Mutating a minibinder against EngB

A leucine lay exposed on a helix of the probable GTP-binding protein EngB, a hydrophobic side chain among charged and polar neighbors. This protein, from the Terrabacteria group, was the target of an 84-residue minibinder. All structures and binding changes described here were computed predictions, not measurements.

Target sequence: MIIKKARFITSAAKLSQCPDFNLPEIALLGRSNVGKSSFINGLTNNSKLAKTSNKPGKTRLINLFEFDEKYIVADLPGYGYAKVSKEIQNEWQKNLEEYLLKRDSLKLLVQFIDSRHEIQKNDLQMQEWLFHHKLDSIVIATKIDLTPKSKIQSKINELKKVTQREVLPFSTQNNRYNENIIKLIENSIL

Starting binder: MDEELERRVREVALRLLRRWFRHSKKHTGVAKVTLKDLKGRDVLFGITFLRQGDEAFAFVRPIAVDGKPPEESTPPIELRVVKQ

Folding the sequences together gives this model.
Amino acid sequence: MIIKKARFITSAAKLSQCPDFNLPEIALLGRSNVGKSSFINGLTNNSKLAKTSNKPGKTRLINLFEFDEKYIVADLPGYGYAKVSKEIQNEWQKNLEEYLLKRDSLKLLVQFIDSRHEIQKNDLQMQEWLFHHKLDSIVIATKIDLTPKSKIQSKINELKKVTQREVLPFSTQNNRYNENIIKLIENSIL
Amino acid sequence: MDEELERRVREVALRLLRRWFRHSKKHTGVAKVTLKDLKGRDVLFGITFLRQGDEAFAFVRPIAVDGKPPEESTPPIELRVVKQ
Repeated sequence: MIIKKARFITSAAKLSQCPDFNLPEIALLGRSNVGKSSFINGLTNNSKLAKTSNKPGKTRLINLFEFDEKYIVADLPGYGYAKVSKEIQNEWQKNLEEYLLKRDSLKLLVQFIDSRHEIQKNDLQMQEWLFHHKLDSIVIATKIDLTPKSKIQSKINELKKVTQREVLPFSTQNNRYNENIIKLIENSIL
Repeated sequence: MDEELERRVREVALRLLRRWFRHSKKHTGVAKVTLKDLKGRDVLFGITFLRQGDEAFAFVRPIAVDGKPPEESTPPIELRVVKQ
């Protein structure tokens, strides 16, 4: 199972710039460079889809995609980027929180954690914030193909314990993982 | 959550965080503690520990009240210690 039709729609800096599509929506959360673009491109079998939407301006934008004419995928700016001013960090945080709390069509949050590395403080802070606001989420463990096969299940189990969420593996090299993820998302929001 | 319950869970979680940081070499850990609130209800708290260099953190939240999911939102509780 793959996404057969996917397109980039638009970018928005904040909630007020996000159009109403009358479709259910998921949002992708994670640290910068955690693999969200590879996920979008892998699920859609389109190596240029997210790359095109991410290049202009280095501006921290919400990138909106339509999958199979069934739902919207909002690729949010990565959290925890330390190389910008505190004023810019606060503005991004405010815009992110406003989108997450007030976007009526948003049904599911998907948080990405790189399986090669130890979970970070900001990943756990994000999970605590989501629980505080009673926002539904799943976790995707990225880059699982770079983790020794004997350690994959223990890493997933660790992430389940510390996040208290459903955790699914993702790899650019394993279509079964992609099928399981698509099935879970569609069962959760359609 | 009432202020007295929050104070008590912070004290317990801080004690557990220090013990874990001293005796474990793991990057993460988990613990649970049950405390009674002012209404006599059993509140089960989940605690997640995180080691980062010479620091460690605990993230504490209620996960059940008398065996059922909590009805009200509570602010996250975050605790920090530095290596002795």

In the starting model, binder strand residues Thr48, Leu50 and Phe59 met that leucine, target Leu124, while binder Arg61 and Glu78 paired with target Glu128 and Lys121, respectively. Binder loops reached target Glu118, His132 and Lys134. Each mutant was built from and compared with the best design so far, called the reference, which at first was the starting binder.

Engineered together into the reference, the His27Tyr and Glu71Trp mutations were predicted to loosen binding. Binder His27 had rested against target Glu118 and hydrogen bonded to it, while the backbone of binder Glu71 had bonded to target Lys134. The mutant could not be placed reliably on the target. Larger rings may have disturbed either loop, but their effects could not be separated.

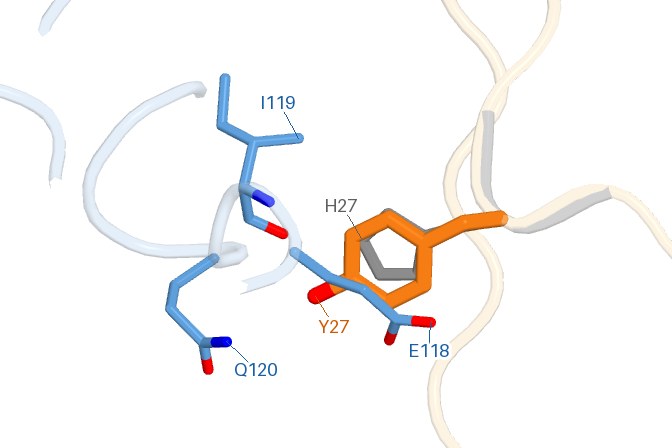
His27Tyr overlaid on the reference pose, with the old side chain in gray, the new one in orange, and target Glu118, Ile119 and Gln120 in blue. In every panel, a dashed line is a polar contact in that particular model; some don't hold up in repeat predictions, and the text doesn't count them.

With Gln52Glu and Glu78Ile, the binder ranked alongside the reference in predicted binding, and neither mutation was kept. Binder Gln52 had only grazed target Gln120 and Lys121, whereas Glu52 lay against Lys121 and hydrogen bonded to its backbone. Binder Ile78 gave up the glutamate's salt bridge to target Lys121 and hydrogen bond to Gln125. Gain and loss may have canceled, or both may have been small.

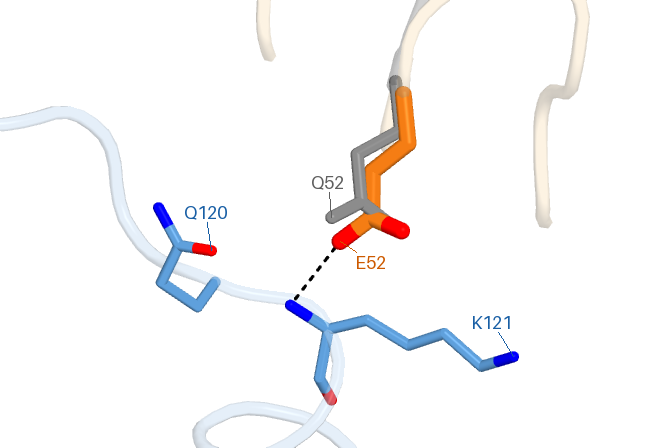
Gln52Glu beside target Gln120 and Lys121.

All told, the mutant carrying Arg61Gly and Glu71Met was modeled to bind more weakly. Binder Arg61 had formed a salt bridge with target Glu128 and leaned on Phe131, and glycine had no side chain for either job. No dependable complex emerged, and the change at binder position 71, next to target Lys134, could also have contributed.

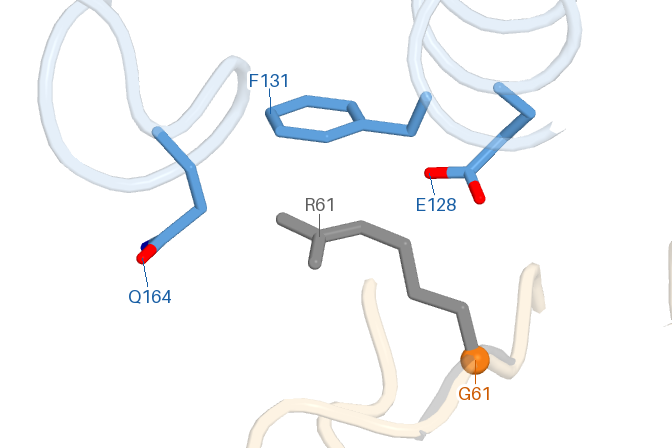
Arg61Gly overlaid on the reference pose, near target Glu128, Phe131 and Gln164.

When the binder carried Arg61Ser alone, its predicted affinity fell. Its position on the target was uncertain, but this time the loss could be assigned to a single mutation. Serine, short and neutral, presumably could neither reach the carboxylate of target Glu128 nor cover the ring of Phe131.

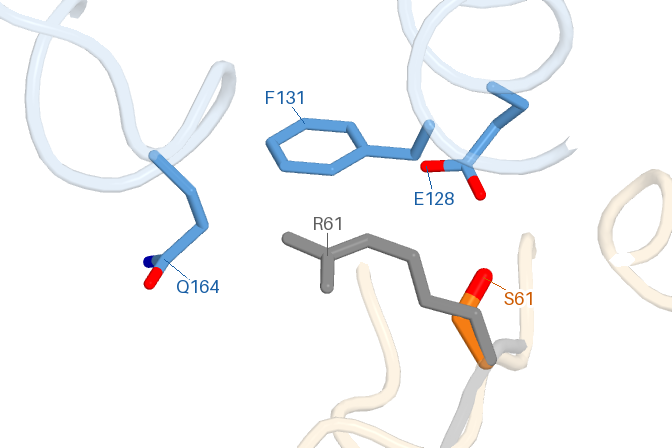
Arg61Ser superimposed on the reference pose, with target Glu128, Phe131 and Gln164.

There was reason to expect that Pro76Ser made binding weaker. Binder Pro76 had sat in a loop against target His132, and the serine's contacts could not be established. Proline offered both a nonpolar ring and a restricted backbone, so replacing it may have removed packing surface and made the loop more mobile.

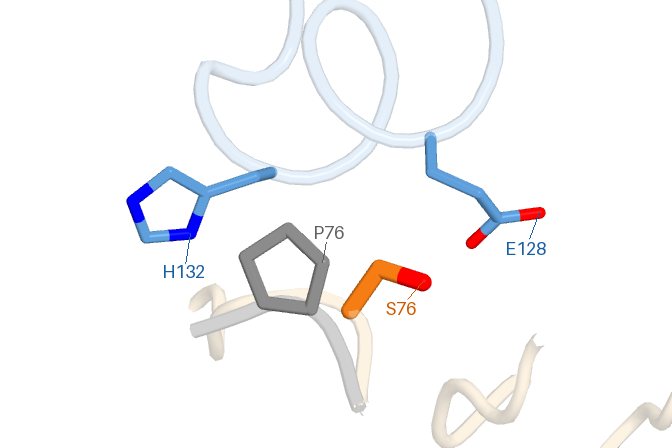
Pro76Ser laid over the reference pose, beside target Glu128 and His132.

Introduced as a pair, His27Leu and Leu50Glu loosened computed binding. Binder Leu50, on the second strand, had nestled among target Ile119, Lys121 and Leu124. A glutamate there would probably have had to shed water against largely nonpolar surface, despite the nearby lysine. Leucine at binder position 27 also lacked histidine's ability to hydrogen bond with target Glu118. Without a trustworthy pose, either explanation remained possible.

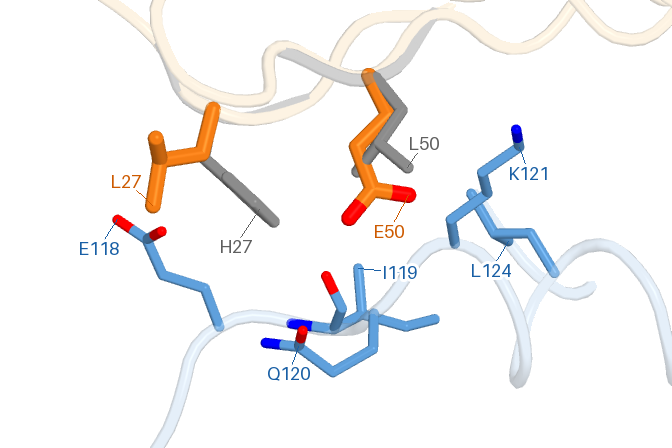
Leu50Glu and His27Leu overlaid on the reference pose, with target Glu118, Ile119, Gln120, Lys121 and Leu124.

With Phe57Leu and Pro70Phe, the binder was predicted to rank about level with the reference, which stayed in place. Binder Leu57, on the third strand, touched target Lys121 as the phenylalanine had, suggesting that this contact did not require a ring. Binder Pro70 had merely brushed target Lys134, while Phe70 hydrogen bonded to it through its own backbone. That added bond brought the pair no evident advantage.

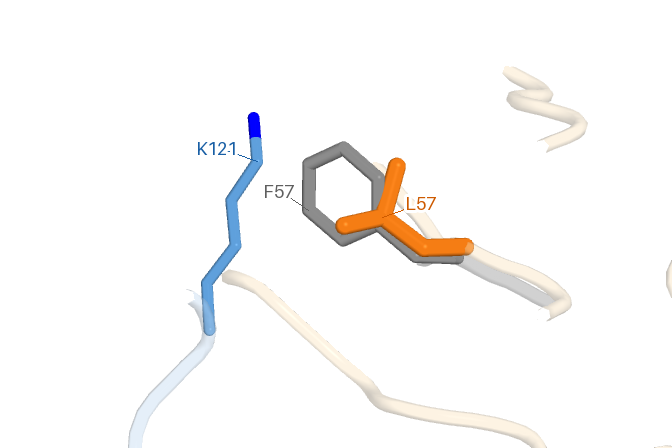
Phe57Leu next to target Lys121.

On balance, the Thr48Tyr mutant was expected to bind more weakly. Binder Thr48, on the second strand, had fitted against target Leu124 and Val162. The tyrosine version had no well-defined placement. A likely inference was that its long aromatic side chain needed more room than these two helical residues allowed.

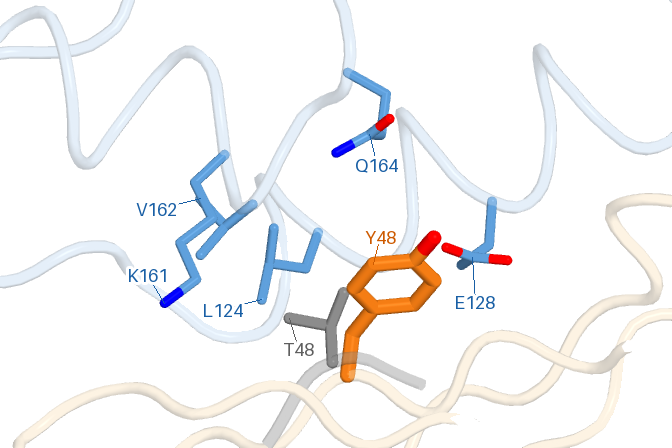
Thr48Tyr among target Leu124, Glu128, Lys161, Val162 and Gln164.

Once the binder carried Leu50His and Glu71Tyr, its computed affinity dropped. Binder Leu50 had made nonpolar contact with target Ile119 and Leu124, and the backbone at binder position 71 had reached target Lys134. What replaced these contacts was unclear. Histidine, like glutamate before it, may have been too polar for position 50, although neither was tested alone.

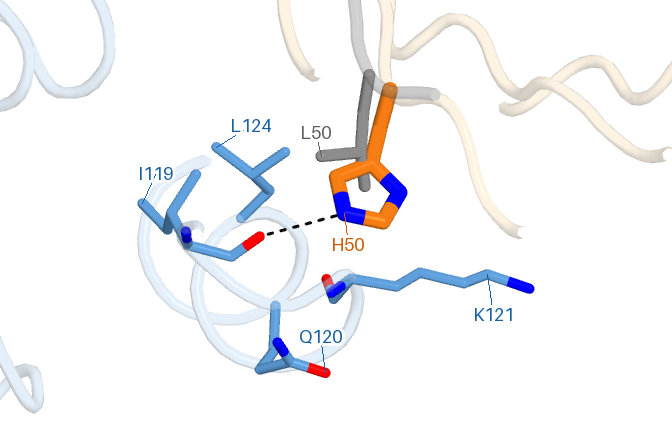
Leu50His with target Ile119, Gln120, Lys121 and Leu124.

Val60Tyr together with Ser73His gave reason to expect weaker binding. Binder Val60, on the third strand, had scarcely met target Glu128, while binder Ser73 had hydrogen bonded from its loop to the backbone of target His132. The modeled complex was too uncertain to interpret. Histidine may have spoiled that close approach, or tyrosine may have disturbed the strand between binder Phe59 and Arg61.

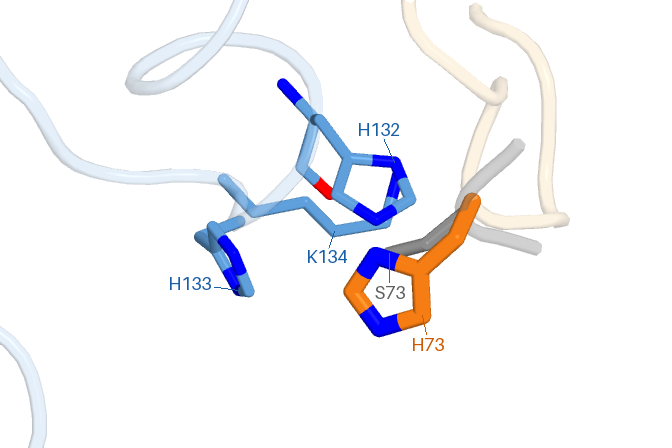
Ser73His near target His132, His133 and Lys134.

Engineered into the reference, which was still the starting binder, Thr48Val was predicted to tighten binding greatly. Binder Val48 touched the same target residues as the threonine, Leu124 and Val162. The two side chains had nearly the same branched shape, but valine put a methyl group in place of a hydroxyl. This probably avoided burying a polar group against hydrocarbon, without adding the bulk of tyrosine. The mutant became the reference.

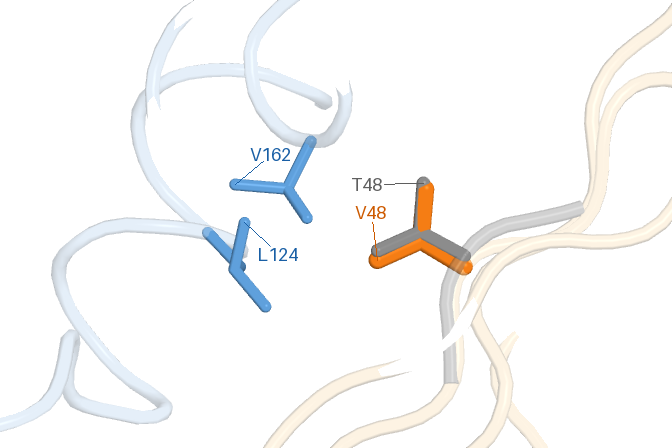
Thr48Val beside target Leu124 and Val162.

With Glu11Arg and Leu38Ala, the binder ranked above this reference in predicted binding, and both mutations were carried forward. Binder position 11 lay in the first helix and position 38 in a loop. Neither made lasting contact with the target before or after, so the contacts did not explain the gain. An effect on the binder's own fold was one possibility.

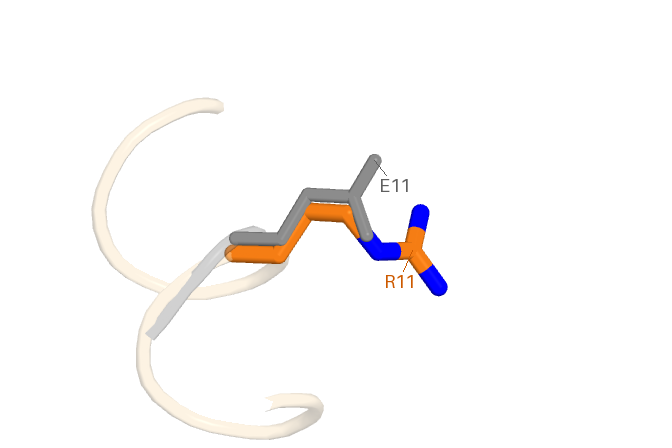
Glu11Arg, with no target residue near enough to be drawn.

All told, the mutant with Val9Ile and Gly46Phe was computed to bind more strongly, and it became the reference. Binder position 9, in the first helix, stayed out of the interface. On the second strand, Gly46 had had no steady partner, whereas Phe46 lay against target Gln164. Binder Thr28 also gained packing against target Glu158. The new ring plausibly extended the contact surface, although its share could not be separated from that of Ile9.

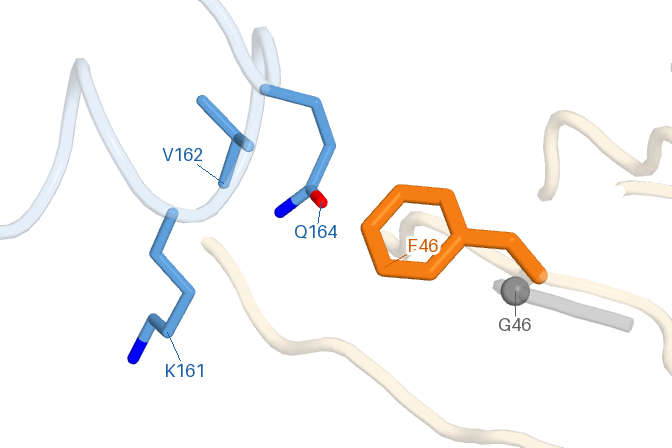
Gly46Phe with target Lys161, Val162 and Gln164.

When the binder carried Thr74Asp, its predicted affinity held steady, and the mutation was not retained. Both residues at this loop position hydrogen bonded to target His132 through their own backbone, which probably explained why the side chain could change. Binder Pro76 lost a contact that it made with target Glu128 in the reference, at no apparent net cost.

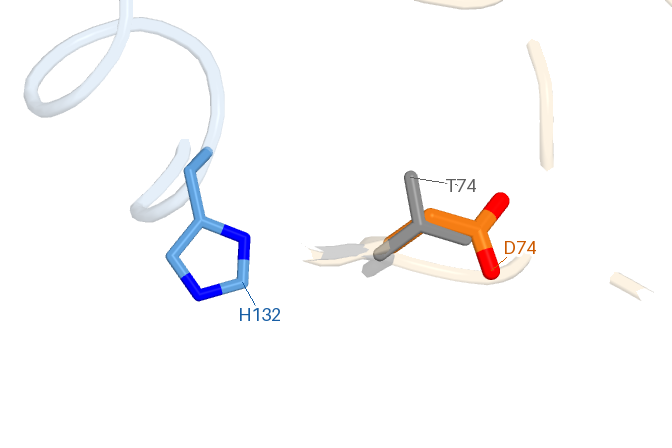
Thr74Asp next to target His132.

There was reason to expect that Arg61Asn made binding much weaker. In the reference, binder Arg61 still paired with target Glu128 and lay against Phe131, while the mutant had no credible bound arrangement. Asparagine could form hydrogen bonds but, like serine, lacked arginine's charge and reach. The gains made elsewhere had apparently not made the arginine dispensable.

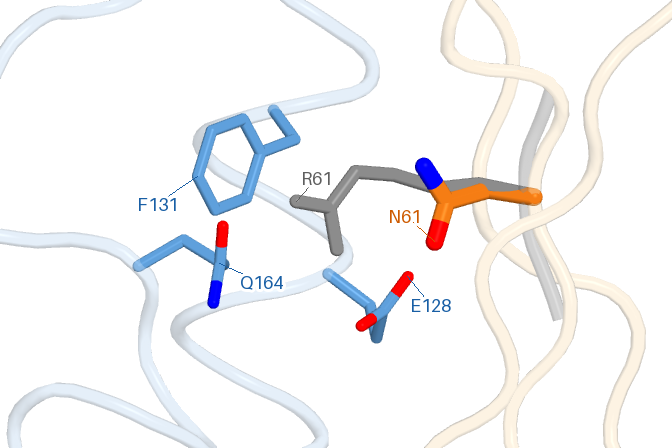
Arg61Asn overlaid on the reference pose, near target Glu128, Phe131 and Gln164.

Built into the reference together, Gln52Lys and Arg61Lys sharply loosened predicted binding. Binder Gln52 had by now been hydrogen bonding to the backbone of target Lys121, and a lysine in its place may have been repelled by that residue's charge. Binder Lys61 kept a positive charge for target Glu128 but lacked the flat guanidinium group, well suited to carboxylates and to rings such as that of Phe131. Charge alone was perhaps insufficient, though two mutations and an unresolved pose left this unproven.

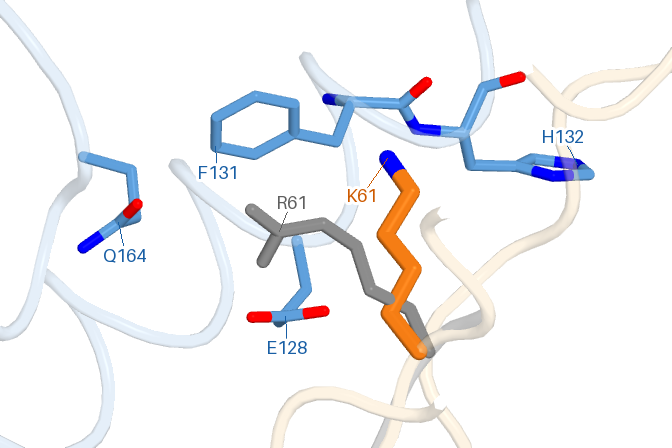
Arg61Lys superimposed on the reference pose, with target Glu128, Phe131, His132 and Gln164.

With Ser73Phe, the binder ranked below the reference in predicted binding. Binder Ser73 had hydrogen bonded to both the backbone and the side chain of target His132. Phe73 instead lay against target His132 and His133, and this packing seemingly did not repay the lost bonds. The earlier mutant containing Ser73His was also consistent with a preference for a small polar residue here.

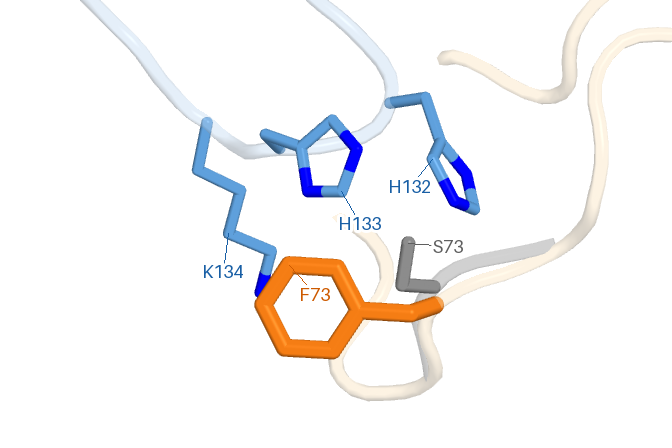
Ser73Phe beside target His132, His133 and Lys134.

The best design overall therefore carried Val9Ile, Glu11Arg, Leu38Ala, Gly46Phe and Thr48Val. It was predicted to bind far better than the starting binder, and its interface was modeled with confidence.

Final binder: MDEELERRIRRVALRLLRRWFRHSKKHTGVAKVTLKDAKGRDVLFFIVFLRQGDEAFAFVRPIAVDGKPPEESTPPIELRVVKQ

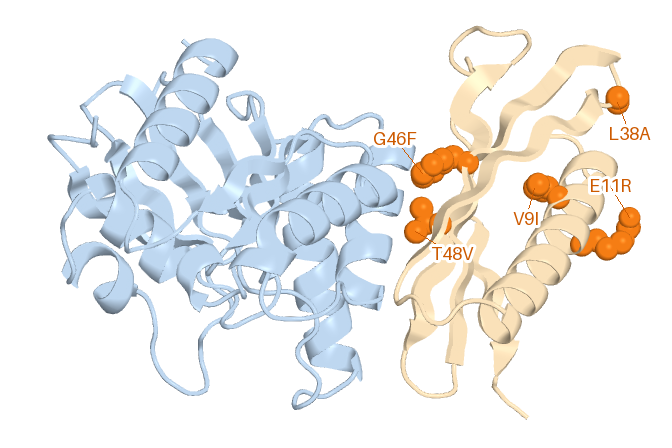
The whole final complex, with the target in pale blue, the binder in pale orange, and side chains that differ from the start as orange spheres.

For this target, the predictions favored a nonpolar center on the binder's strands. The clearest preference was for a compact hydrophobic residue, valine, at binder position 48, facing target Leu124 and Val162. Binder Leu50 and the never-mutated Phe59 completed the cover over Leu124. Binder Phe46 extended the surface to target Gln164, though its benefit was seen only together with Ile9.

Around that center, the predictions favored arginine at binder position 61 for target Glu128 and Phe131, with serine at 73 and proline at 76 for target His132. Binder His27 and Thr28 supplied further polar contacts, to target Ile119 and Glu158, whose individual worth was not isolated. Binder position 74 accepted aspartate, and positions 52, 57, 70 and 78 tolerated certain paired changes. The predictions argued against replacing Arg61 or Pro76, against bulky rings at 48 or 73, and, less certainly, against polar or charged side chains at 50.